# Side-chain replacements in a nanobody against an Oceanispirochaeta protein

A site built from helices and their adjoining loops poses a mixed chemical problem: a binder must cover exposed nonpolar side chains while accommodating the charges and backbone groups beside them. Here the site belonged to a dinitrogenase iron-molybdenum cofactor biosynthesis domain-containing protein from Oceanispirochaeta, and the binder was a nanobody. All structures and binding outcomes below were computed, and none was measured.

Target sequence: MILALCSKGTDLDSELDERFGRCENFLIYDTEEETFLSLKNMAKDEAGGAGLLAVQLIVDQGAGVLIAPEVGPQGMDALIQFGIPVFKQGKSKTANAAIKAWSNHQLPLIEKNKSTGLRRA

Starting nanobody: QVQLQESGGGLVQAGGSLRLSCAASGTINSNSVMGWYRQAPGKEREFVATITGKGFARYADSVKGRFTISRDNAKNTVYLQMNSLKPEDTAVYYCAVLILGRSFELYWGQGTQVTVSS

This is the structural model for those sequences.
Amino acid sequence: MILALCSKGTDLDSELDERFGRCENFLIYDTEEETFLSLKNMAKDEAGGAGLLAVQLIVDQGAGVLIAPEVGPQGMDALIQFGIPVFKQGKSKTANAAIKAWSNHQLPLIEKNKSTGLRRA
Amino acid sequence: QVQLQESGGGLVQAGGSLRLSCAASGTINSNSVMGWYRQAPGKEREFVATITGKGFARYADSVKGRFTISRDNAKNTVYLQMNSLKPEDTAVYYCAVLILGRSFELYWGQGTQVTVSS
Repeated sequence: MILALCSKGTDLDSELDERFGRCENFLIYDTEEETFLSLKNMAKDEAGGAGLLAVQLIVDQGAGVLIAPEVGPQGMDALIQFGIPVFKQGKSKTANAAIKAWSNHQLPLIEKNKSTGLRRA
Repeated sequence: QVQLQESGGGLVQAGGSLRLSCAASGTINSNSVMGWYRQAPGKEREFVATITGKGFARYADSVKGRFTISRDNAKNTVYLQMNSLKPEDTAVYYCAVLILGRSFELYWGQGTQVTVSS
């Protein structure tokens, strides 16, 4: 399973960021290999659309789960369509703490909006 | 504008196999995600599988281990190999292209019927 996390730093002991679309870095954690990489969030400085660009960044890394603070409505709609569940990072201080809490089923799933967001182009 | 054309649907016995294909025409970028969704009578359209341009595949739990998504980037074509089909898999299957950027764009095919008889 590939997890994506929002981080202020570049390693698993780093403090989690309180923002999704404008976080400093994404940490991409492979639960099977128990390895990670950090990805600078190039979307954080965009004038608009940072949430969707952030979704693109983690999707391109093969993320299957997002552990995050609040995610905006457009980002949530996209994550739902990609089949990527979003868990609240809650009170977890570090990426390590959040990964552990997630693996123990201690993080709540962020509820879906009743609107599907599916529209014809 | 992206247009999608599905093929490969039909009637099959339970335990059988089908392979769906969907070709995309028009402009899609290398960051597009292609996928399959389905809608059974009386139900909402649901996620089945997606695949990124880099080949990362994701599956709904209900199809994992039975269905395989693949993609030919040169042909802008996505495939769904459906094995061990069950009557519960009966639905209209839709191809989709998901494009992210400053805005979210979602394009749908017309759908192809898959019917699994017991």

Residues are numbered sequentially along each chain, not by an antibody scheme. In the starting model, nanobody Val33, Leu98 and Leu100 gathered around target Phe82, while CDR2 lay along target residues 59 to 64. Each step made one replacement in the parent, meaning the best nanobody up to that point.

Step 1. Arginine 58 to asparagine changed a CDR2 residue that lay against target Gly64 and hydrogen-bonded to the backbone of Gly64 and Gly83. The variant was predicted to bind more tightly and became the parent. Asn58 bonded to the backbone of target Phe82 and Gly83, nanobody Thr50 gained packing and a backbone hydrogen bond with that phenylalanine, and nanobody Tyr37 met target Leu118. The shorter amide probably let CDR2 settle closer to this stretch of backbone.

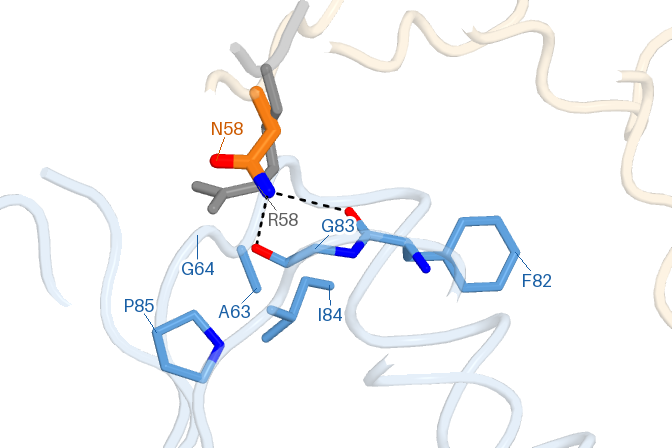
Arginine 58 (gray) to asparagine (orange), with target Ala63, Gly64 and Phe82 through Pro85 in blue. Throughout, dashed lines are the polar contacts of just the one model drawn; the text goes by what most predictions agree on, which may be fewer bonds.

Step 2. Asparagine 58 to aspartate put a carboxylate in place of the amide bonded to the backbone of target Phe82 and Gly83. Predicted binding was far weaker. The model could not place this variant reliably, so its contacts were unknown. Aspartate has nearly the shape of asparagine, but its side chain cannot donate a hydrogen bond, and its charge would plausibly be unwelcome beside backbone carbonyls.

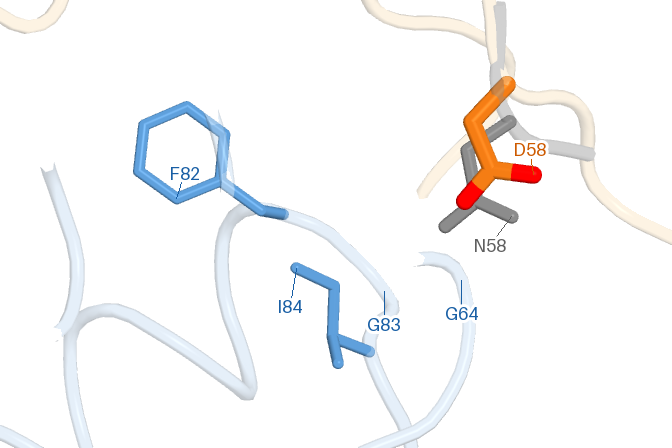
Asparagine 58 to aspartate, with target Gly64, Phe82, Gly83 and Ile84.

Step 3. In CDR3, arginine 102 to tyrosine replaced a residue that only grazed target Gly48, Gly49 and Leu52. Predicted affinity was about the same, and the parent was kept. The tyrosine was equally peripheral, brushing target Glu46, Gly48 and Leu52. Contacts elsewhere with Leu118 and Arg119, in the target's C-terminal tail, disappeared without evident cost, suggesting that they mattered little.

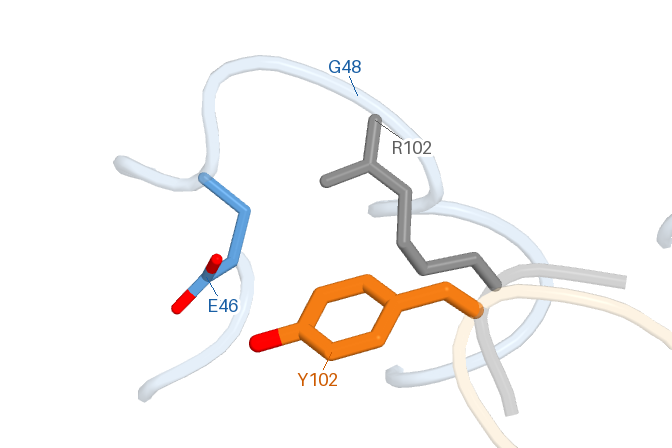
Arginine 102 to tyrosine, with target Glu46 and Gly48.

Step 4. Threonine 50 to valine removed the hydroxyl from a CDR2 residue that rested on target Phe82 and hydrogen-bonded to its backbone. The calculation showed no real preference, so threonine stayed. Valine kept the packing without the hydrogen bond, and some contacts with the target's tail were again lost. Filling the space beside the ring seemed to matter more than the bond.

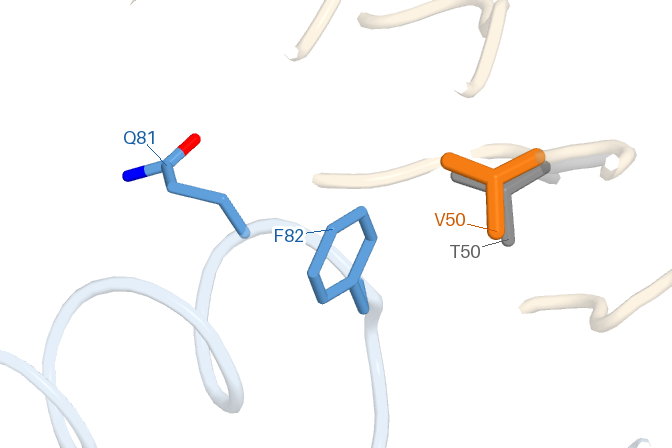
Threonine 50 to valine, with target Gln81 and Phe82.

Step 5. Asparagine 58 to threonine exchanged the amide that engaged the backbone of target Phe82 and Gly83 for a branched alcohol. Predicted affinity fell. Thr58 made only glancing contact with target Ala63, Phe82 and Gly83, and some tail contacts lapsed. Its hydroxyl, held closer to the main chain, probably could not reach the groups that asparagine had bonded.

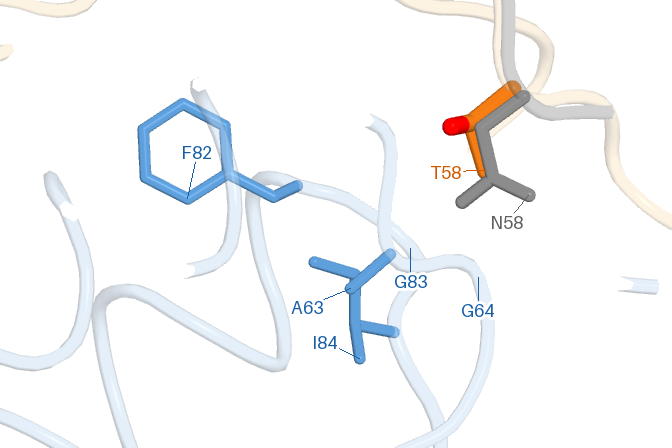
Asparagine 58 to threonine, with target Ala63, Gly64 and Phe82 through Ile84.

Step 6. Asparagine 58 to methionine placed a flexible, nonpolar chain where the amide had bonded to target Phe82 and Gly83. This replacement was strongly disfavored by the calculation. Methionine leaned on target Gly64 and made no backbone hydrogen bonds, while the nanobody also lost tail contacts. Nonpolar packing was apparently a poor substitute for pairing with polar backbone.

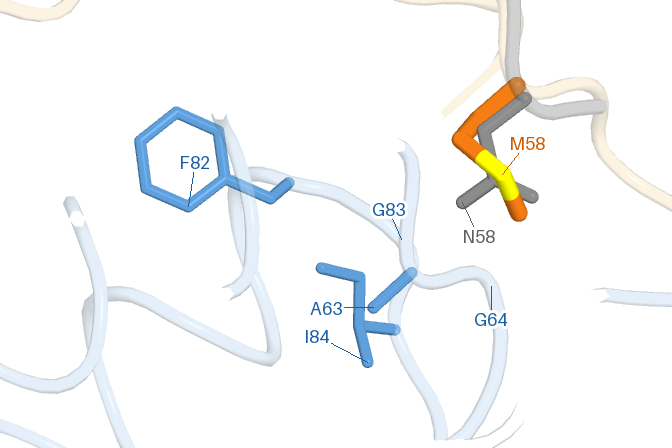
Asparagine 58 to methionine, with target Ala63, Gly64 and Phe82 through Ile84.

Step 7. Phenylalanine 104 to glutamate removed a CDR3 ring that lay against target Ala78, Gln81 and Arg119, at a position whose backbone also bonded to that arginine. The variant was predicted to bind much more weakly. Glu104 formed a salt bridge with target Arg119, but the helix packing vanished, as did the bond from nanobody Asn58 to target Gly83. An ion pair with the tail probably could not repay the loss of nonpolar cover on the helix.

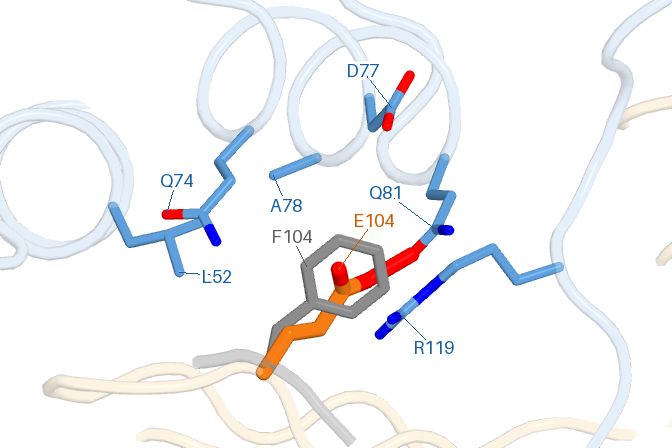
Phenylalanine 104 to glutamate, with target Leu52, Gln74, Asp77, Ala78, Gln81 and Arg119.

Step 8. Asparagine 58 to tyrosine brought a large polar ring to the position that bonded the backbone of target Phe82 and Gly83. Predicted affinity fell sharply. Tyr58 nevertheless bonded to the backbone of target Val59 and Ala63 and touched both, along with Phe82 and Ile84. Other contacts formed nearby, but nanobody Thr50 lost its bond to target Phe82, and nanobody Leu106 left target Gln81. The contacts alone did not explain so large a drop, though the ring's bulk may have forced a poorer fit.

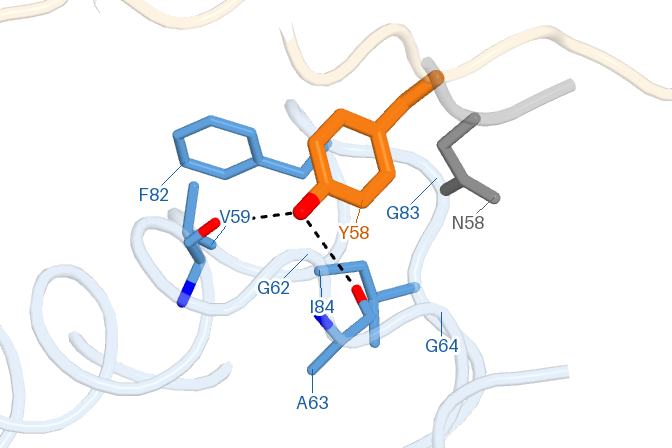
Asparagine 58 to tyrosine, with target Val59, Gly62 through Gly64 and Phe82 through Ile84.

Step 9. Phenylalanine 56 to serine took away a CDR2 ring that covered target Gln61 and Gly62. The replacement was expected to reduce affinity. Serine merely skimmed target Asp60 and Gly62, and the bond from nanobody Thr50 to target Phe82 was lost along with some tail contacts. Glycine leaves the backbone open to a flat ring, and serine was probably too small to cover it.

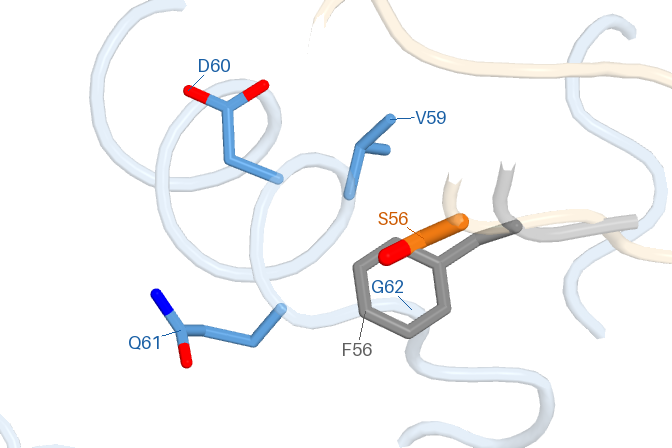
Phenylalanine 56 to serine, with target Val59 through Gly62.

Step 10. Leucine 98 to alanine shortened a CDR3 side chain in contact with target Gln81 and Phe82. Predicted binding was weaker. Alanine still touched Phe82 but no longer reached Gln81, and nanobody Asn58 lost its bond to target Gly83. New contacts from nanobody Tyr37 and Thr52 did not compensate, suggesting that leucine's volume was needed against the end of this helix.

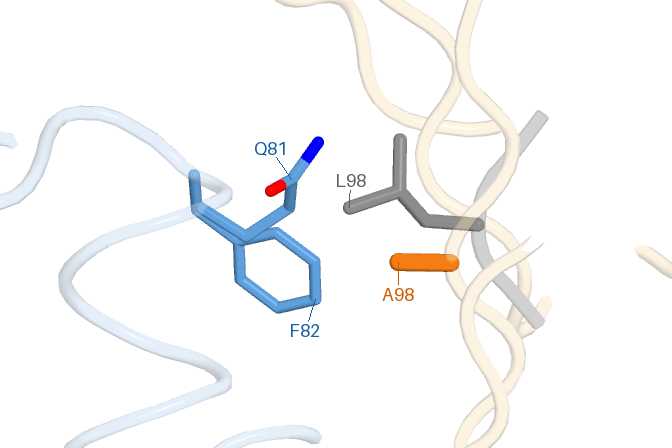
Leucine 98 to alanine, with target Gln81 and Phe82.

Step 11. Leucine 106 to lysine introduced a positive charge at a CDR3 position that rested against target Gln81 and Arg119. Predicted affinity rose, and this variant, which also carried Asn58, became the parent. Lys106 formed a salt bridge with target Asp77, and the backbone of nanobody Phe104 gained a hydrogen bond to target Gln74. These links to the helix apparently outweighed the loss of packing with target Leu118 and of the bond between nanobody Asn58 and target Gly83.

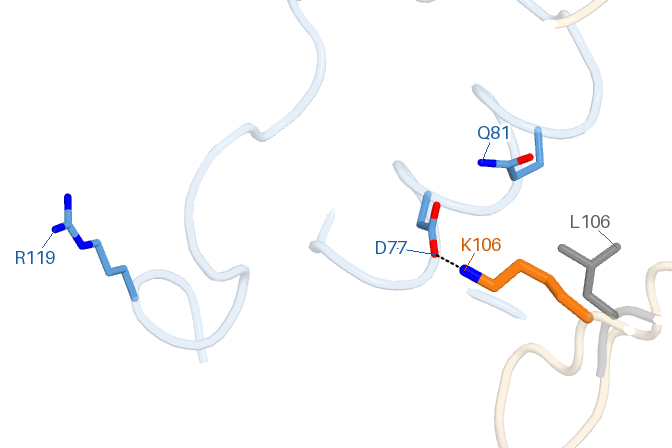
Leucine 106 to lysine, with target Asp77, Gln81 and Arg119.

Step 12. Lysine 54 to asparagine neutralized a CDR2 residue in faint contact with target Asp60. Predicted binding was essentially level with that of the new parent, which was retained. Asn54 bonded to the backbone of target Asp60, and the backbone of nanobody Asn31 bonded to target Gln56. Hydrogen bonds at an interface's edge often just replace bonds to water, which may explain the lack of gain.

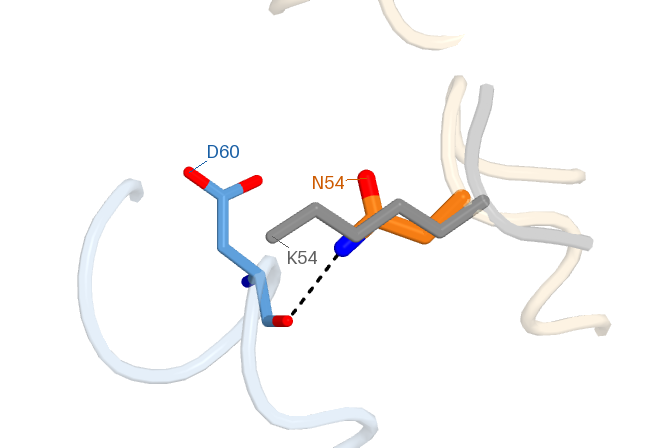
Lysine 54 to asparagine, with target Asp60.

Step 13. Phenylalanine 56 to tyrosine added a hydroxyl to the ring lying over target Gln61 and Gly62. Predicted affinity hardly moved, and the replacement was not carried forward. Tyrosine covered the same residues, while nanobody Asn31 gained contact with target Gln56. Taken with the serine result, this suggested that the ring did the work and the hydroxyl was simply tolerated.

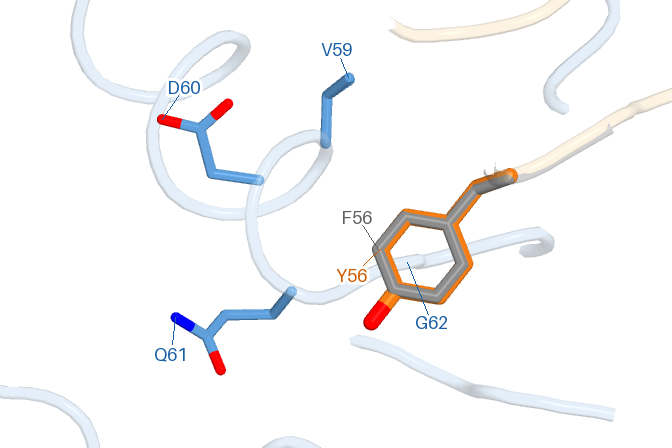
Phenylalanine 56 to tyrosine, with target Val59 through Gly62.

Step 14. In CDR1, asparagine 31 to serine trimmed a residue that scarcely reached target Gln56. The calculation rated the variant about equal to the parent, which stayed in place. Ser31 hydrogen-bonded to that glutamine through its own backbone. Asparagine had done likewise in step 12, so the side chain probably had little influence.

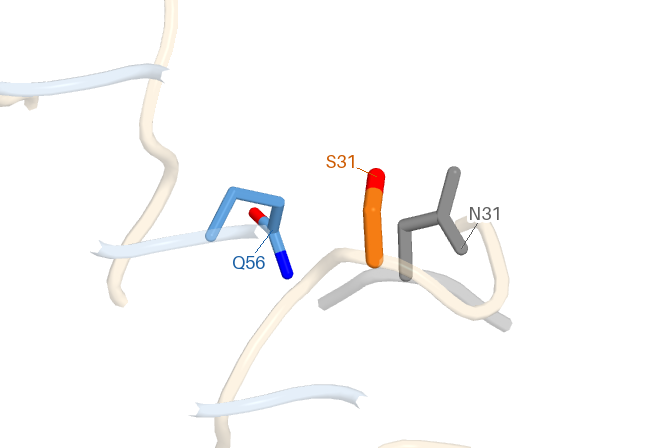
Asparagine 31 to serine, with target Gln56.

Step 15. Serine 103 to aspartate added a negative charge at a CDR3 position that lightly touched target Leu52 and Gln74. The replacement was expected to leave affinity much as it was, and it was not kept. Asp103 hydrogen-bonded to target Gln74, and nanobody Asn31 settled against target Gln56. The new bond may only have offset the cost of drawing a carboxylate partly out of water.

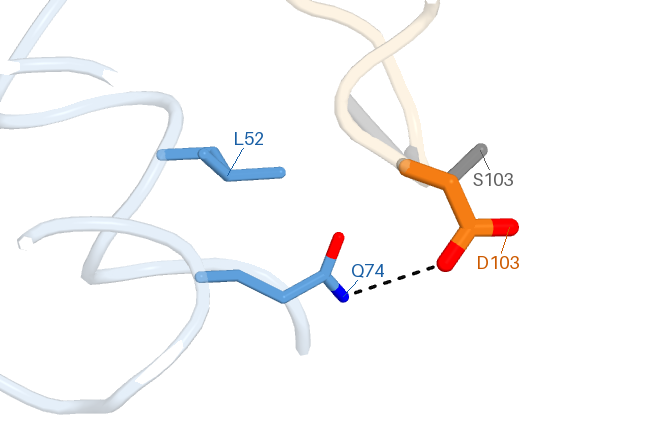
Serine 103 to aspartate, with target Leu52 and Gln74.

Step 16. Phenylalanine 104 to leucine altered a residue that, in this parent, contacted target Leu52, Asp77, Ala78, Gln81 and Phe82 and bonded through its backbone to Gln74. The variant was predicted to bind about as tightly, and phenylalanine remained. Leucine kept contact with target Ala78, Gln81 and Phe82, although the Gln74 bond and the bond from nanobody Asn58 to target Phe82 were lost. A smaller hydrophobic group seemed sufficient if it covered the middle of this patch.

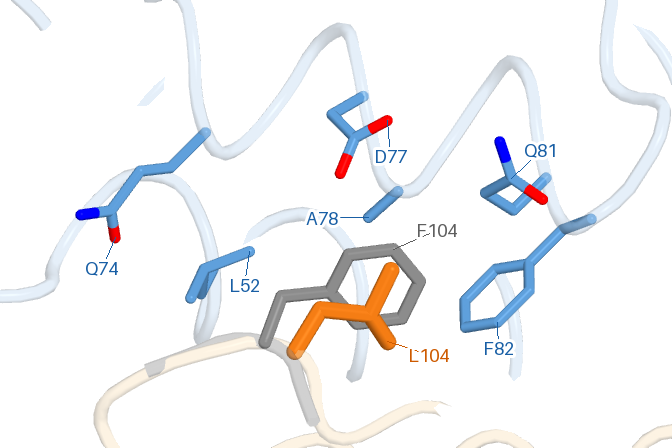
Phenylalanine 104 to leucine, with target Leu52, Gln74, Asp77, Ala78, Gln81 and Phe82.

Step 17. Phenylalanine 104 to tyrosine put a hydroxyl on the ring that spanned target Leu52, Asp77, Ala78, Gln81 and Phe82. It was disfavored by the calculation. Tyr104 held on to target Leu52, Asp77 and Ala78 but lost Gln81, Phe82 and the bond to Gln74. A new salt bridge from nanobody Arg102 to target Glu46 did not make up the difference. The polar tip probably shifted the ring off the part of the patch that leucine had still covered.

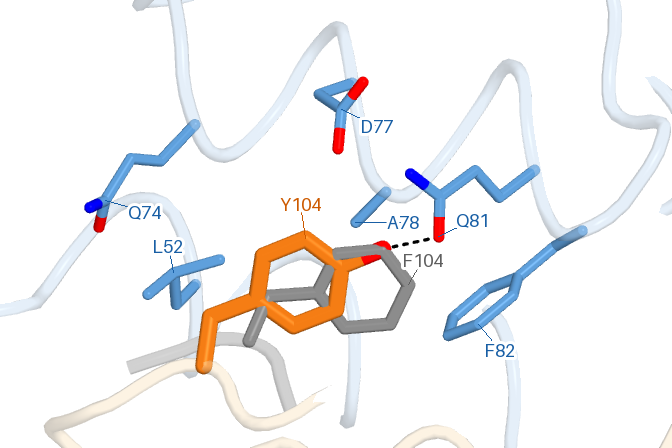
Phenylalanine 104 to tyrosine, with target Leu52, Gln74, Asp77, Ala78, Gln81 and Phe82.

Step 18. Threonine 52 to aspartate charged a CDR2 residue that had only slight contact with target Val59. Predicted binding was far weaker, and the parent stood. No dependable arrangement of the complex emerged, so the contacts offered no explanation. A carboxylate might have been poorly solvated beside target Val59 or repelled by the neighboring Asp60.

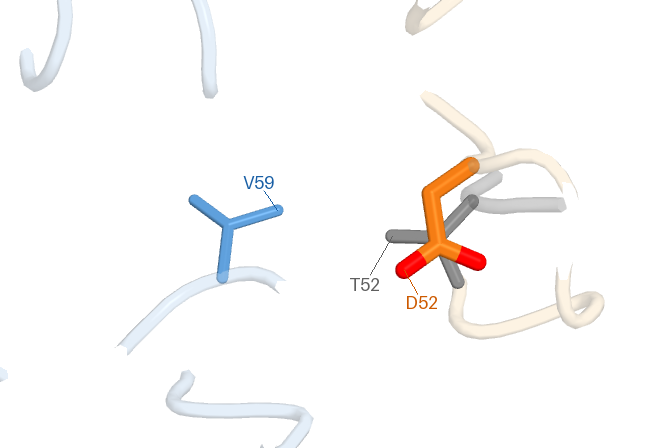
Threonine 52 to aspartate, with target Val59.

The best design was the parent made in step 11, combining arginine 58 to asparagine with leucine 106 to lysine. It was predicted to bind far more tightly than the starting nanobody, and its interface was modelled with confidence.

Final nanobody: QVQLQESGGGLVQAGGSLRLSCAASGTINSNSVMGWYRQAPGKEREFVATITGKGFANYADSVKGRFTISRDNAKNTVYLQMNSLKPEDTAVYYCAVLILGRSFEKYWGQGTQVTVSS

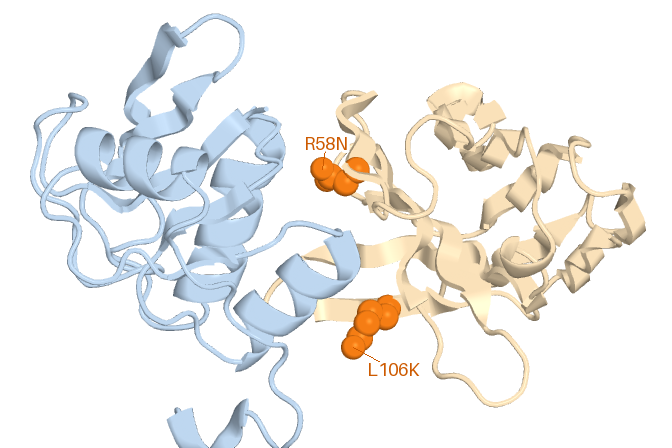
The final complex, with the target pale blue, the nanobody pale orange and the replaced side chains, Asn58 and Lys106, as orange spheres.

The predictions favored a binder that surrounded target Phe82 with nonpolar surface, supplied by nanobody Val33, Phe47, Thr50, Leu98, Leu100 and Phe104. Position 98 did better with leucine than alanine, and position 50 accepted threonine or valine. Position 104 suited phenylalanine or leucine, whereas tyrosine and especially glutamate were disfavored. Position 56 called for a ring, either phenylalanine or tyrosine, over target Gln61 and Gly62.

Around that core, nanobody Tyr37, Thr50 and Asn58 hydrogen-bonded to the backbone of target Gln81 and Phe82. The calculation preferred a compact, neutral amide at position 58 to every alternative tried, and favored a lysine at 106 that could pair with target Asp77. The replacements at nanobody positions 31, 54, 102 and 103 made little predicted difference, even when they added hydrogen bonds, and contacts with the target's tail appeared dispensable. By these predictions, the choices most to be avoided were an acidic side chain at nanobody position 52, 58 or 104, and methionine or tyrosine at 58.